# Mutating a nanobody against an archaeal reverse transcriptase domain-containing protein

An aspartate in a loop near the end of the target chain offers a binder both a charged side chain and backbone groups for hydrogen bonding. Beside it lie helices bearing charged and hydrophobic residues. The target is an archaeal reverse transcriptase domain-containing protein, possibly just one domain of it.

Target sequence: MIAVDTKSAYDCIEADMRAIVGDMAPAMLRKRLRDVHADVANLTREDLEKIVVLLRDRTFPSILGADGAQAKAVQYLAWIGDGP

Starting nanobody: EVQLVESGGGLVQPGGSLRLSCAASGFTISSNMSIGWVRRAPGKGEELVAYLYVRLGITWYADSVKGRFTISADISKNTAYLQMNSLRVEDTAVYYCARVRVSAVSVSGVDYWGQGTLVTVSS

Here is the predicted structure of the unmutated complex.
């Protein structure tokens, strides 16, 4: 399913992370929001792209390995979709 | 006008290496679009083998080439590359540089194709 806006993509990412790490997913994602100085109400596509890179580089490698982390980055980028 | 111009194809022995180049014009490769390499082997359909979202360094490879092929880019030259190592006879194909929508990591996501460059792997 392709997300139609940035908020929808964020929600899809959180849901997928919940399937991987369970109830810790919201907190882990909020950490990345803080890292990019964003909140959900004002989340831009650029902010969400930075979050995906942080998930690939800092969050997922210890959980999924380097290959798994890259695969998630591709998957989440696809949900963010093409820019205008 | 968007253009993608490939070079670097040729004849190589199994186990050998080649590097393909794709010079892009009419858009910046660090845009919100991705660059990919699609190959068409004789009698076969199109296969996306490598994909790169240049702006963030996000890559994808088909299982058939993973570990052997590497996609990269030089933003200052607006050029993408495909390094092909440990080549096999089944890698013989015409290789096309492609601009790919980030929403579809597949051939269906391609909106611009290059002219193609032939790679022949043979003893």
């Amino acid at each position: 399913m392709i997300a139609v806006d940035t908020k929808s993509a964020y929600d899809c990412i959180e849901a997928d992370m919940r399937a991987i790490v369970g109830d810790m997913a919201p907190a882990m994602l909020r950490k990345r929001l803080r890292d990019v100085h964003a909140d959900v109400a004002n989340l831009t596509r650029e902010d969400l792209e930075k979050i995906v890179v942080l998930l690939r580089d800092r969050t997922f490698p210890s959980i999924l390995g380097a290959d798994g982390a890259q695969a998630k980055a591709v998957q989440y980028l696809a949900w963010i979709g093409d820019g205008p | 006008e968007v253009q993608l111009v490939e070079s670097g194809g040729g004849l190589v022995q199994p186990g050998g290496s080649l590097r393909l180049s794709c010079a892009a014009s009419g858009f910046t490769i660090s845009s919100n679009m991705s660059i990919g390499w699609v190959r068409r082997a004789p009698g076969k359909g199109e296969e996306l083998v490598a994909y790169l979202y240049v702006r963030l360094g996000i890559t994808w490879y088909a299982d058939s080439v993973k570990g052997r092929f590497t996609i990269s880019a030089d933003i200052s030259k607006n050029t993408a590359y495909l390094q092909m190592n440990s080549l096999r006879v089944e890698d013989t194909a015409v290789y096309y540089c492609a601009r790919v929508r980030v929403s579809a990591v597949s051939v269906s996501g391609v909106d611009y194709w290059g002219q193609g460059t032939l790679v022949t792997v043979s003893s």

Numbering runs sequentially along each chain, without an antibody scheme. At the start, the binder's CDR3 meets that aspartate, target D82, while CDR2 lies against the helices. Each round mutates the working design, the best so far. All structures and binding effects here are a model's plausible guesses, not measurements.

## Round 1: Y53R

What's the verdict on Y53R?

Prediction: Very unfavourable, with much weaker binding.

In CDR2, Y53 hydrogen-bonds to target E49 and rests against E49 and L77. Arginine could in principle pair with the glutamate, yet the variant cannot be placed reliably. Losing the ring is a likely cause.

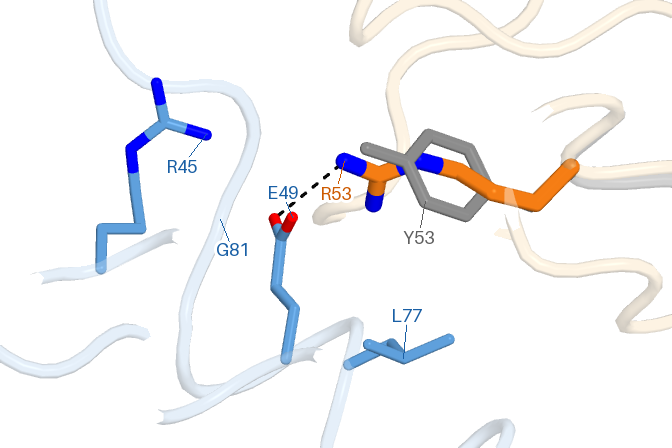
Y53R, with the old side chain gray, the new one orange, and target R45, E49, L77 and G81 blue. Here and below, any dashes link polar atoms that lie close in one sampled model; the text goes by what most predictions agree on, which may be fewer bonds.

## Round 2: G57D

Would the G57D variant bind less well than the working design?

Prediction: No, it would bind better.

This CDR2 position makes a backbone hydrogen bond to target R56 before and after. The added negative charge may complement that arginine, though no salt bridge appears. G57D is carried forward.

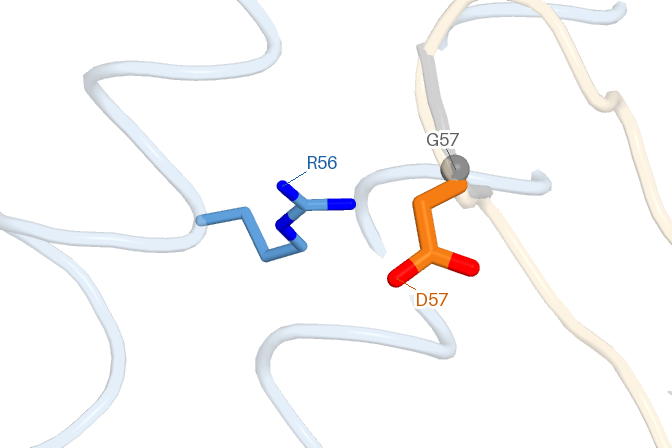
G57D beside target R56.

## Round 3: M33R

Does M33R reduce affinity for the target?

Prediction: No, it raises it.

In CDR1, methionine makes no lasting contact. Arginine lies against target D82 and hydrogen-bonds to its backbone, probably giving the binder another hold on the loop. M33R joins the working design.

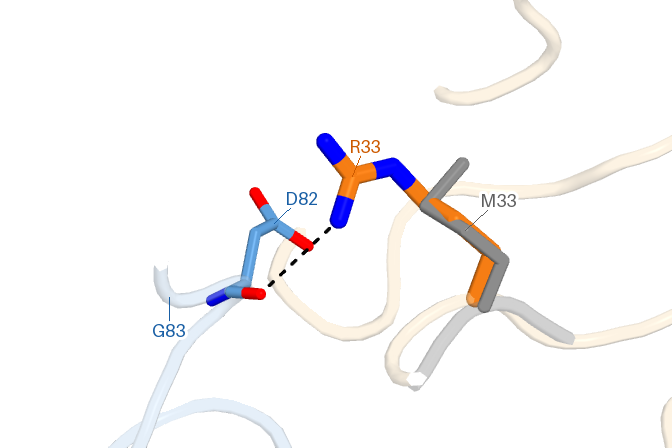
M33R with target D82 and G83.

## Round 4: S103K

How does S103K affect affinity?

Prediction: Affinity decreases.

S103 in CDR3 hydrogen-bonds to target D82 through both backbone and side chain. Lysine only grazes target A78 and D82, so opposite charge apparently cannot replace serine's close fit.

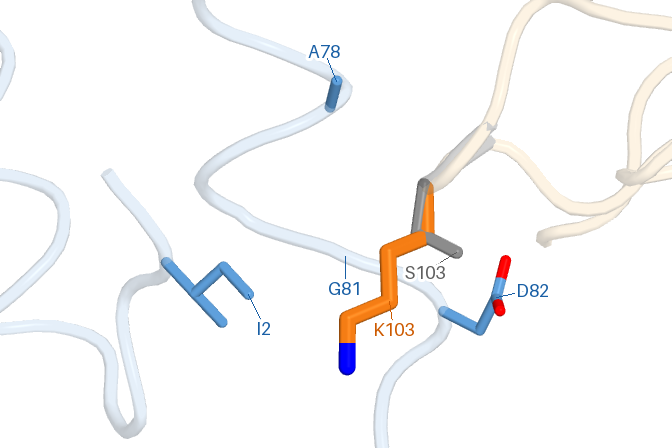
S103K near target A78, G81 and D82.

## Round 5: R33K

What's the verdict on R33K?

Prediction: Unfavourable, with weaker binding.

Lysine keeps the charge but merely brushes target D82, losing the hydrogen bond. Binder S103 also loses its backbone bond to D82. Arginine's longer reach and broad guanidinium group seem to matter.

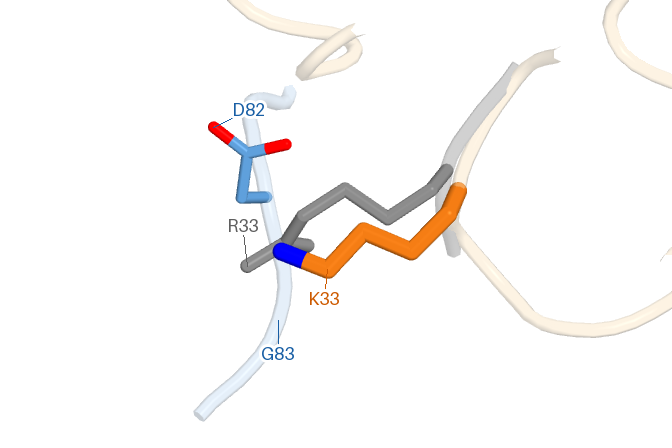
R33K beside target D82 and G83.

## Round 6: R33Y

Would the R33Y variant bind less well than the working design?

Prediction: Yes, less well.

Tyrosine finds no stable partner, and binder V102 no longer rests against target D82. An aromatic side chain appears unable to reproduce arginine's bond to the loop.

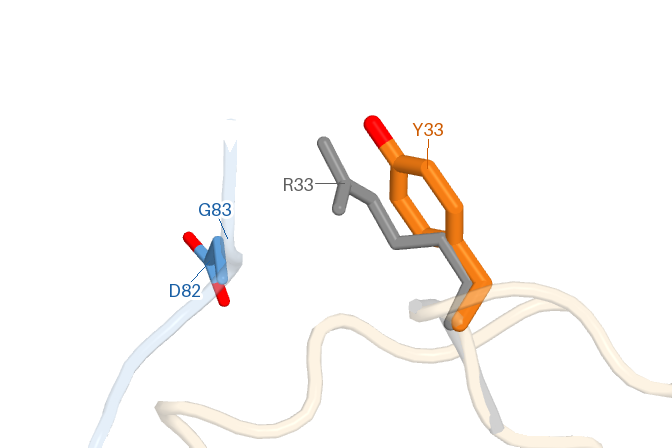
R33Y with target D82 and G83.

## Round 7: I29L

Does I29L reduce affinity?

Prediction: No, it leaves it about as is.

Neither side chain at this CDR1 position holds a contact with the target, which probably explains the indifference. I29 stays.

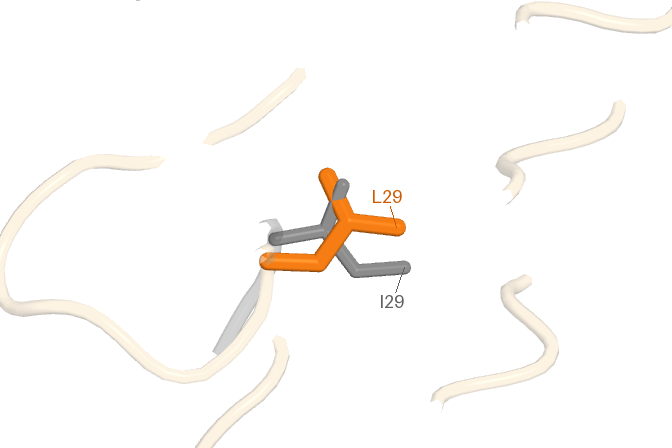
I29L, with no target residue close enough to draw.

## Round 8: R101K

What effect does R101K have on affinity?

Prediction: No discernible effect.

Either residue at this CDR3 position leans against target D82, suggesting that both long, positive side chains serve. The working design keeps R101.

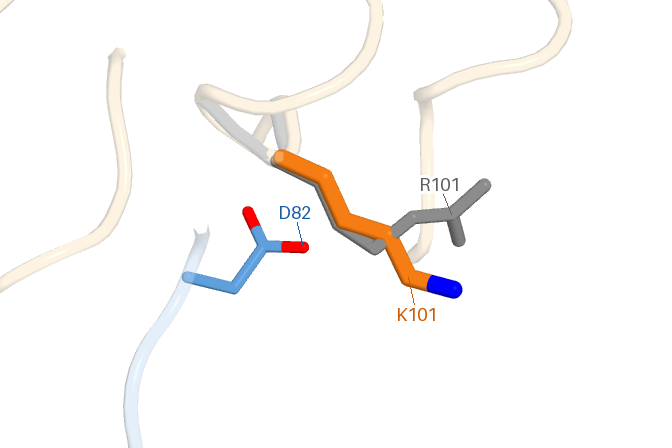
R101K beside target D82.

## Round 9: R55G

What's the verdict on R55G?

Prediction: Strongly unfavourable, with far weaker binding.

R55 in CDR2 forms a salt bridge with target E49 while sitting near the positive target R45. Glycine removes both interactions. The bridge probably outweighs any repulsion, and glycine may also loosen CDR2.

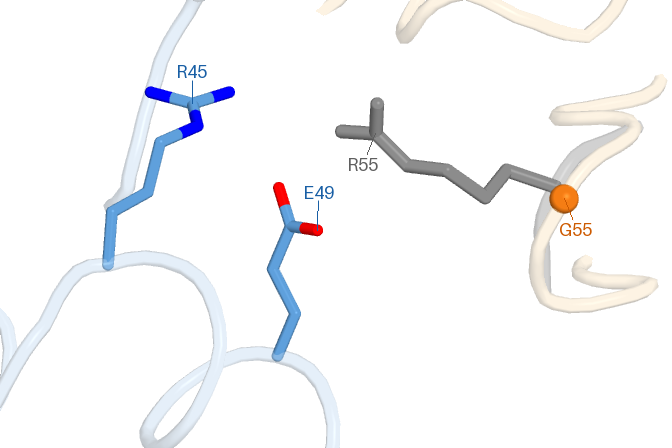
R55G with target R45 and E49.

## Round 10: R33P

Would the R33P variant bind less well than the working design?

Prediction: Yes, far less well.

Proline gives up the contacts with target D82, and binder Y53 loses its packing against target E49. Proline's constrained backbone may disturb neighbouring residues, adding to the cost of losing arginine.

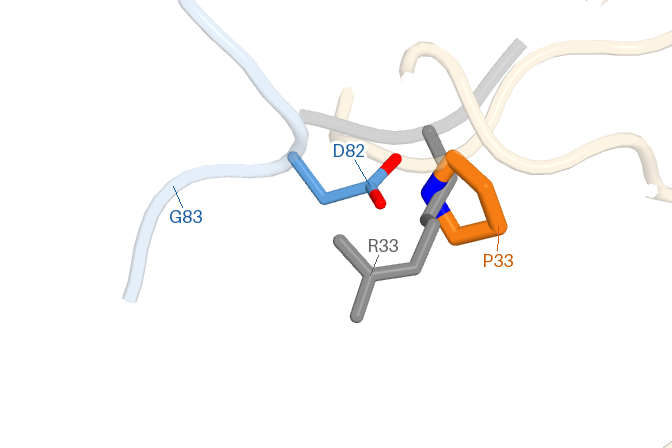
R33P near target D82 and G83.

## Round 11: Y53F

Does Y53F reduce affinity?

Prediction: No, it stays about the same.

Phenylalanine loses the contacts with target E49 but still lies against target L77. This suggests that the ring matters more than the hydroxyl. Y53 is retained.

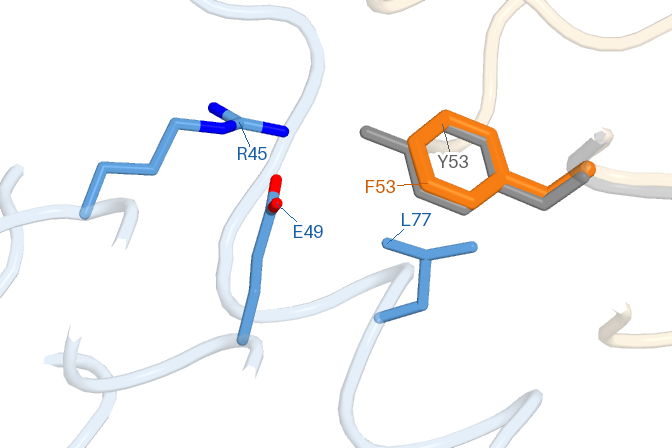
Y53F with target R45, E49 and L77.

## Round 12: V102W

How does V102W affect affinity?

Prediction: Affinity decreases sharply.

V102 in CDR3 nestles against target L77, G81 and D82, with a backbone hydrogen bond to D82. The tryptophan variant has no dependable placement, plausibly because its rings are too large for this spot.

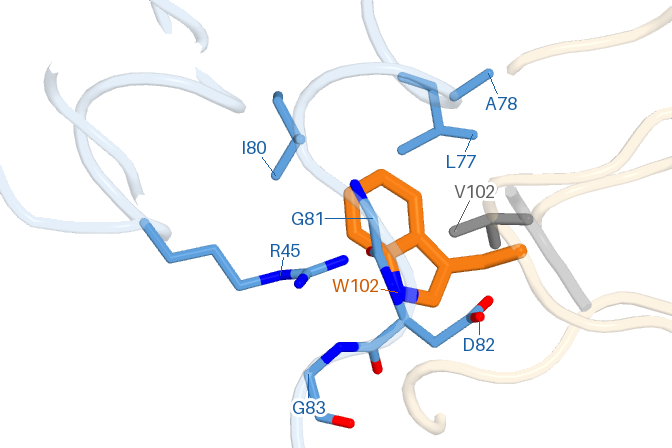
V102W laid onto the earlier design's pose, near target L77, G81 and D82.

## Round 13: I58M

What's the verdict on I58M?

Prediction: Very unfavourable, with much weaker binding.

I58 in CDR2 covers a hydrophobic helical patch of target A73, V74 and L77. With methionine, the binding arrangement becomes uncertain. Both residues are hydrophobic, so isoleucine's compact, branched shape may be what counts.

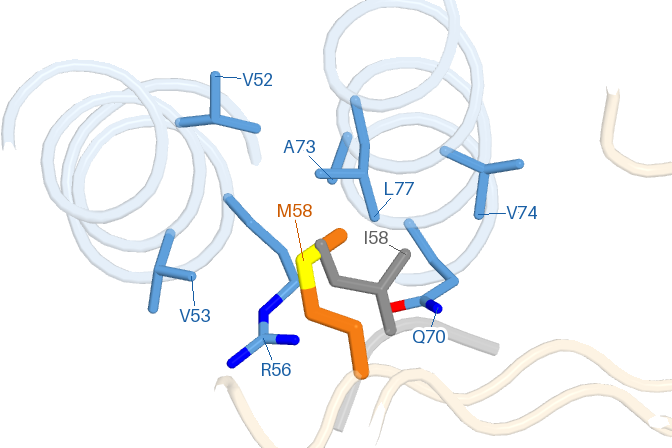
I58M among target residues including A73, V74 and L77.

## Round 14: N32Y

Would the N32Y variant bind less well than the working design?

Prediction: No, it would bind better.

In CDR1, asparagine only skims target R45, D82 and G83. Tyrosine lies against R45 and hydrogen-bonds to target E46, while binder R55 is no longer close to R45's like charge. These changes apparently outweigh the packing lost between binder R33 and target D82, and between binder V105 and target V74. N32Y is carried forward.

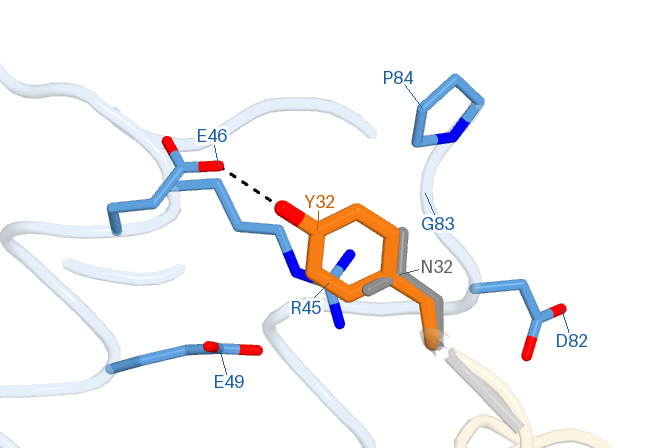
N32Y near target R45, E46, D82 and G83.

## Round 15: R101K

Does R101K reduce affinity now that binder Y32 is present?

Prediction: No, it leaves it essentially as is.

Lysine again takes over arginine's contact with target D82, so this tolerance seems independent of the CDR1 change. R101 stays.

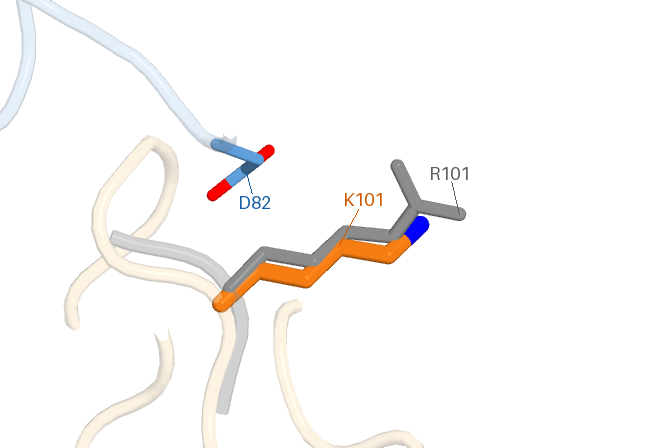
R101K with target D82.

## Round 16: S103D

What effect does S103D have on affinity?

Prediction: Affinity decreases.

Aspartate forfeits serine's hydrogen bonds and puts a negative charge beside target D82. Binder R33 regains its packing against D82, but apparently cannot compensate. Since lysine also fares worse here, the lost bonds are the likely common cause.

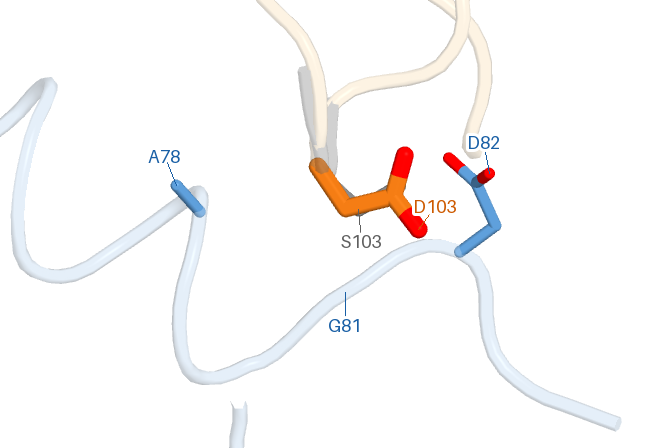
S103D near target A78, G81 and D82.

## Round 17: Y53M

What's the verdict on Y53M?

Prediction: Strongly unfavourable, with far weaker binding.

Without tyrosine's ring against target E49 and L77, no trustworthy complex emerges. Phenylalanine is tolerated while methionine and arginine are not, which points to a need for a flat aromatic side chain.

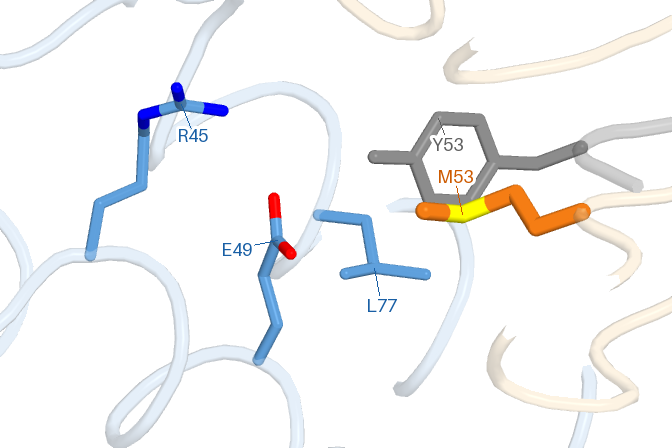
Y53M with target R45, E49 and L77.

## The final design: N32Y+M33R+G57D

The best design overall carries N32Y+M33R+G57D. It is predicted to bind far better than the starting nanobody, and its interface is modelled with confidence.

Final sequence: EVQLVESGGGLVQPGGSLRLSCAASGFTISSYRSIGWVRRAPGKGEELVAYLYVRLDITWYADSVKGRFTISADISKNTAYLQMNSLRVEDTAVYYCARVRVSAVSVSGVDYWGQGTLVTVSS

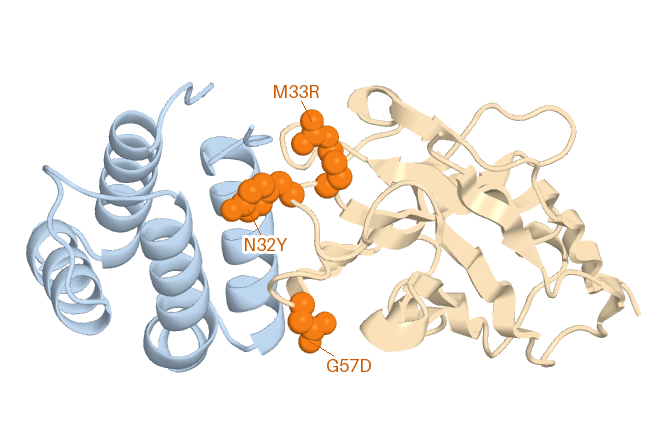
The whole final complex, with the target pale blue, the binder pale orange and the side chains of N32Y+M33R+G57D as orange spheres.

## What this target wants from a binder

At the target's D82 loop, the predictions favour well-placed hydrogen bonds over charge alone. On the binder, that means arginine at 33, serine at 103 and a compact valine at 102. Position 101 accepts arginine or lysine.

Along the helices, they favour an aromatic ring at binder position 53 against target L77, and isoleucine at 58 over target A73, V74 and L77. Around this hydrophobic centre, binder R55 pairs with target E49, binder Y32 engages target R45 and E46, and binder D57 sits by target R56. Binder L56 and T59 also make contacts but remain untested.

The largest predicted losses mark what to avoid in the binder: removing the ring at 53 or the salt bridge at 55, and introducing methionine at 58, tryptophan at 102 or proline at 33. The predictions also disfavour lysine or tyrosine at 33, and lysine or aspartate at 103.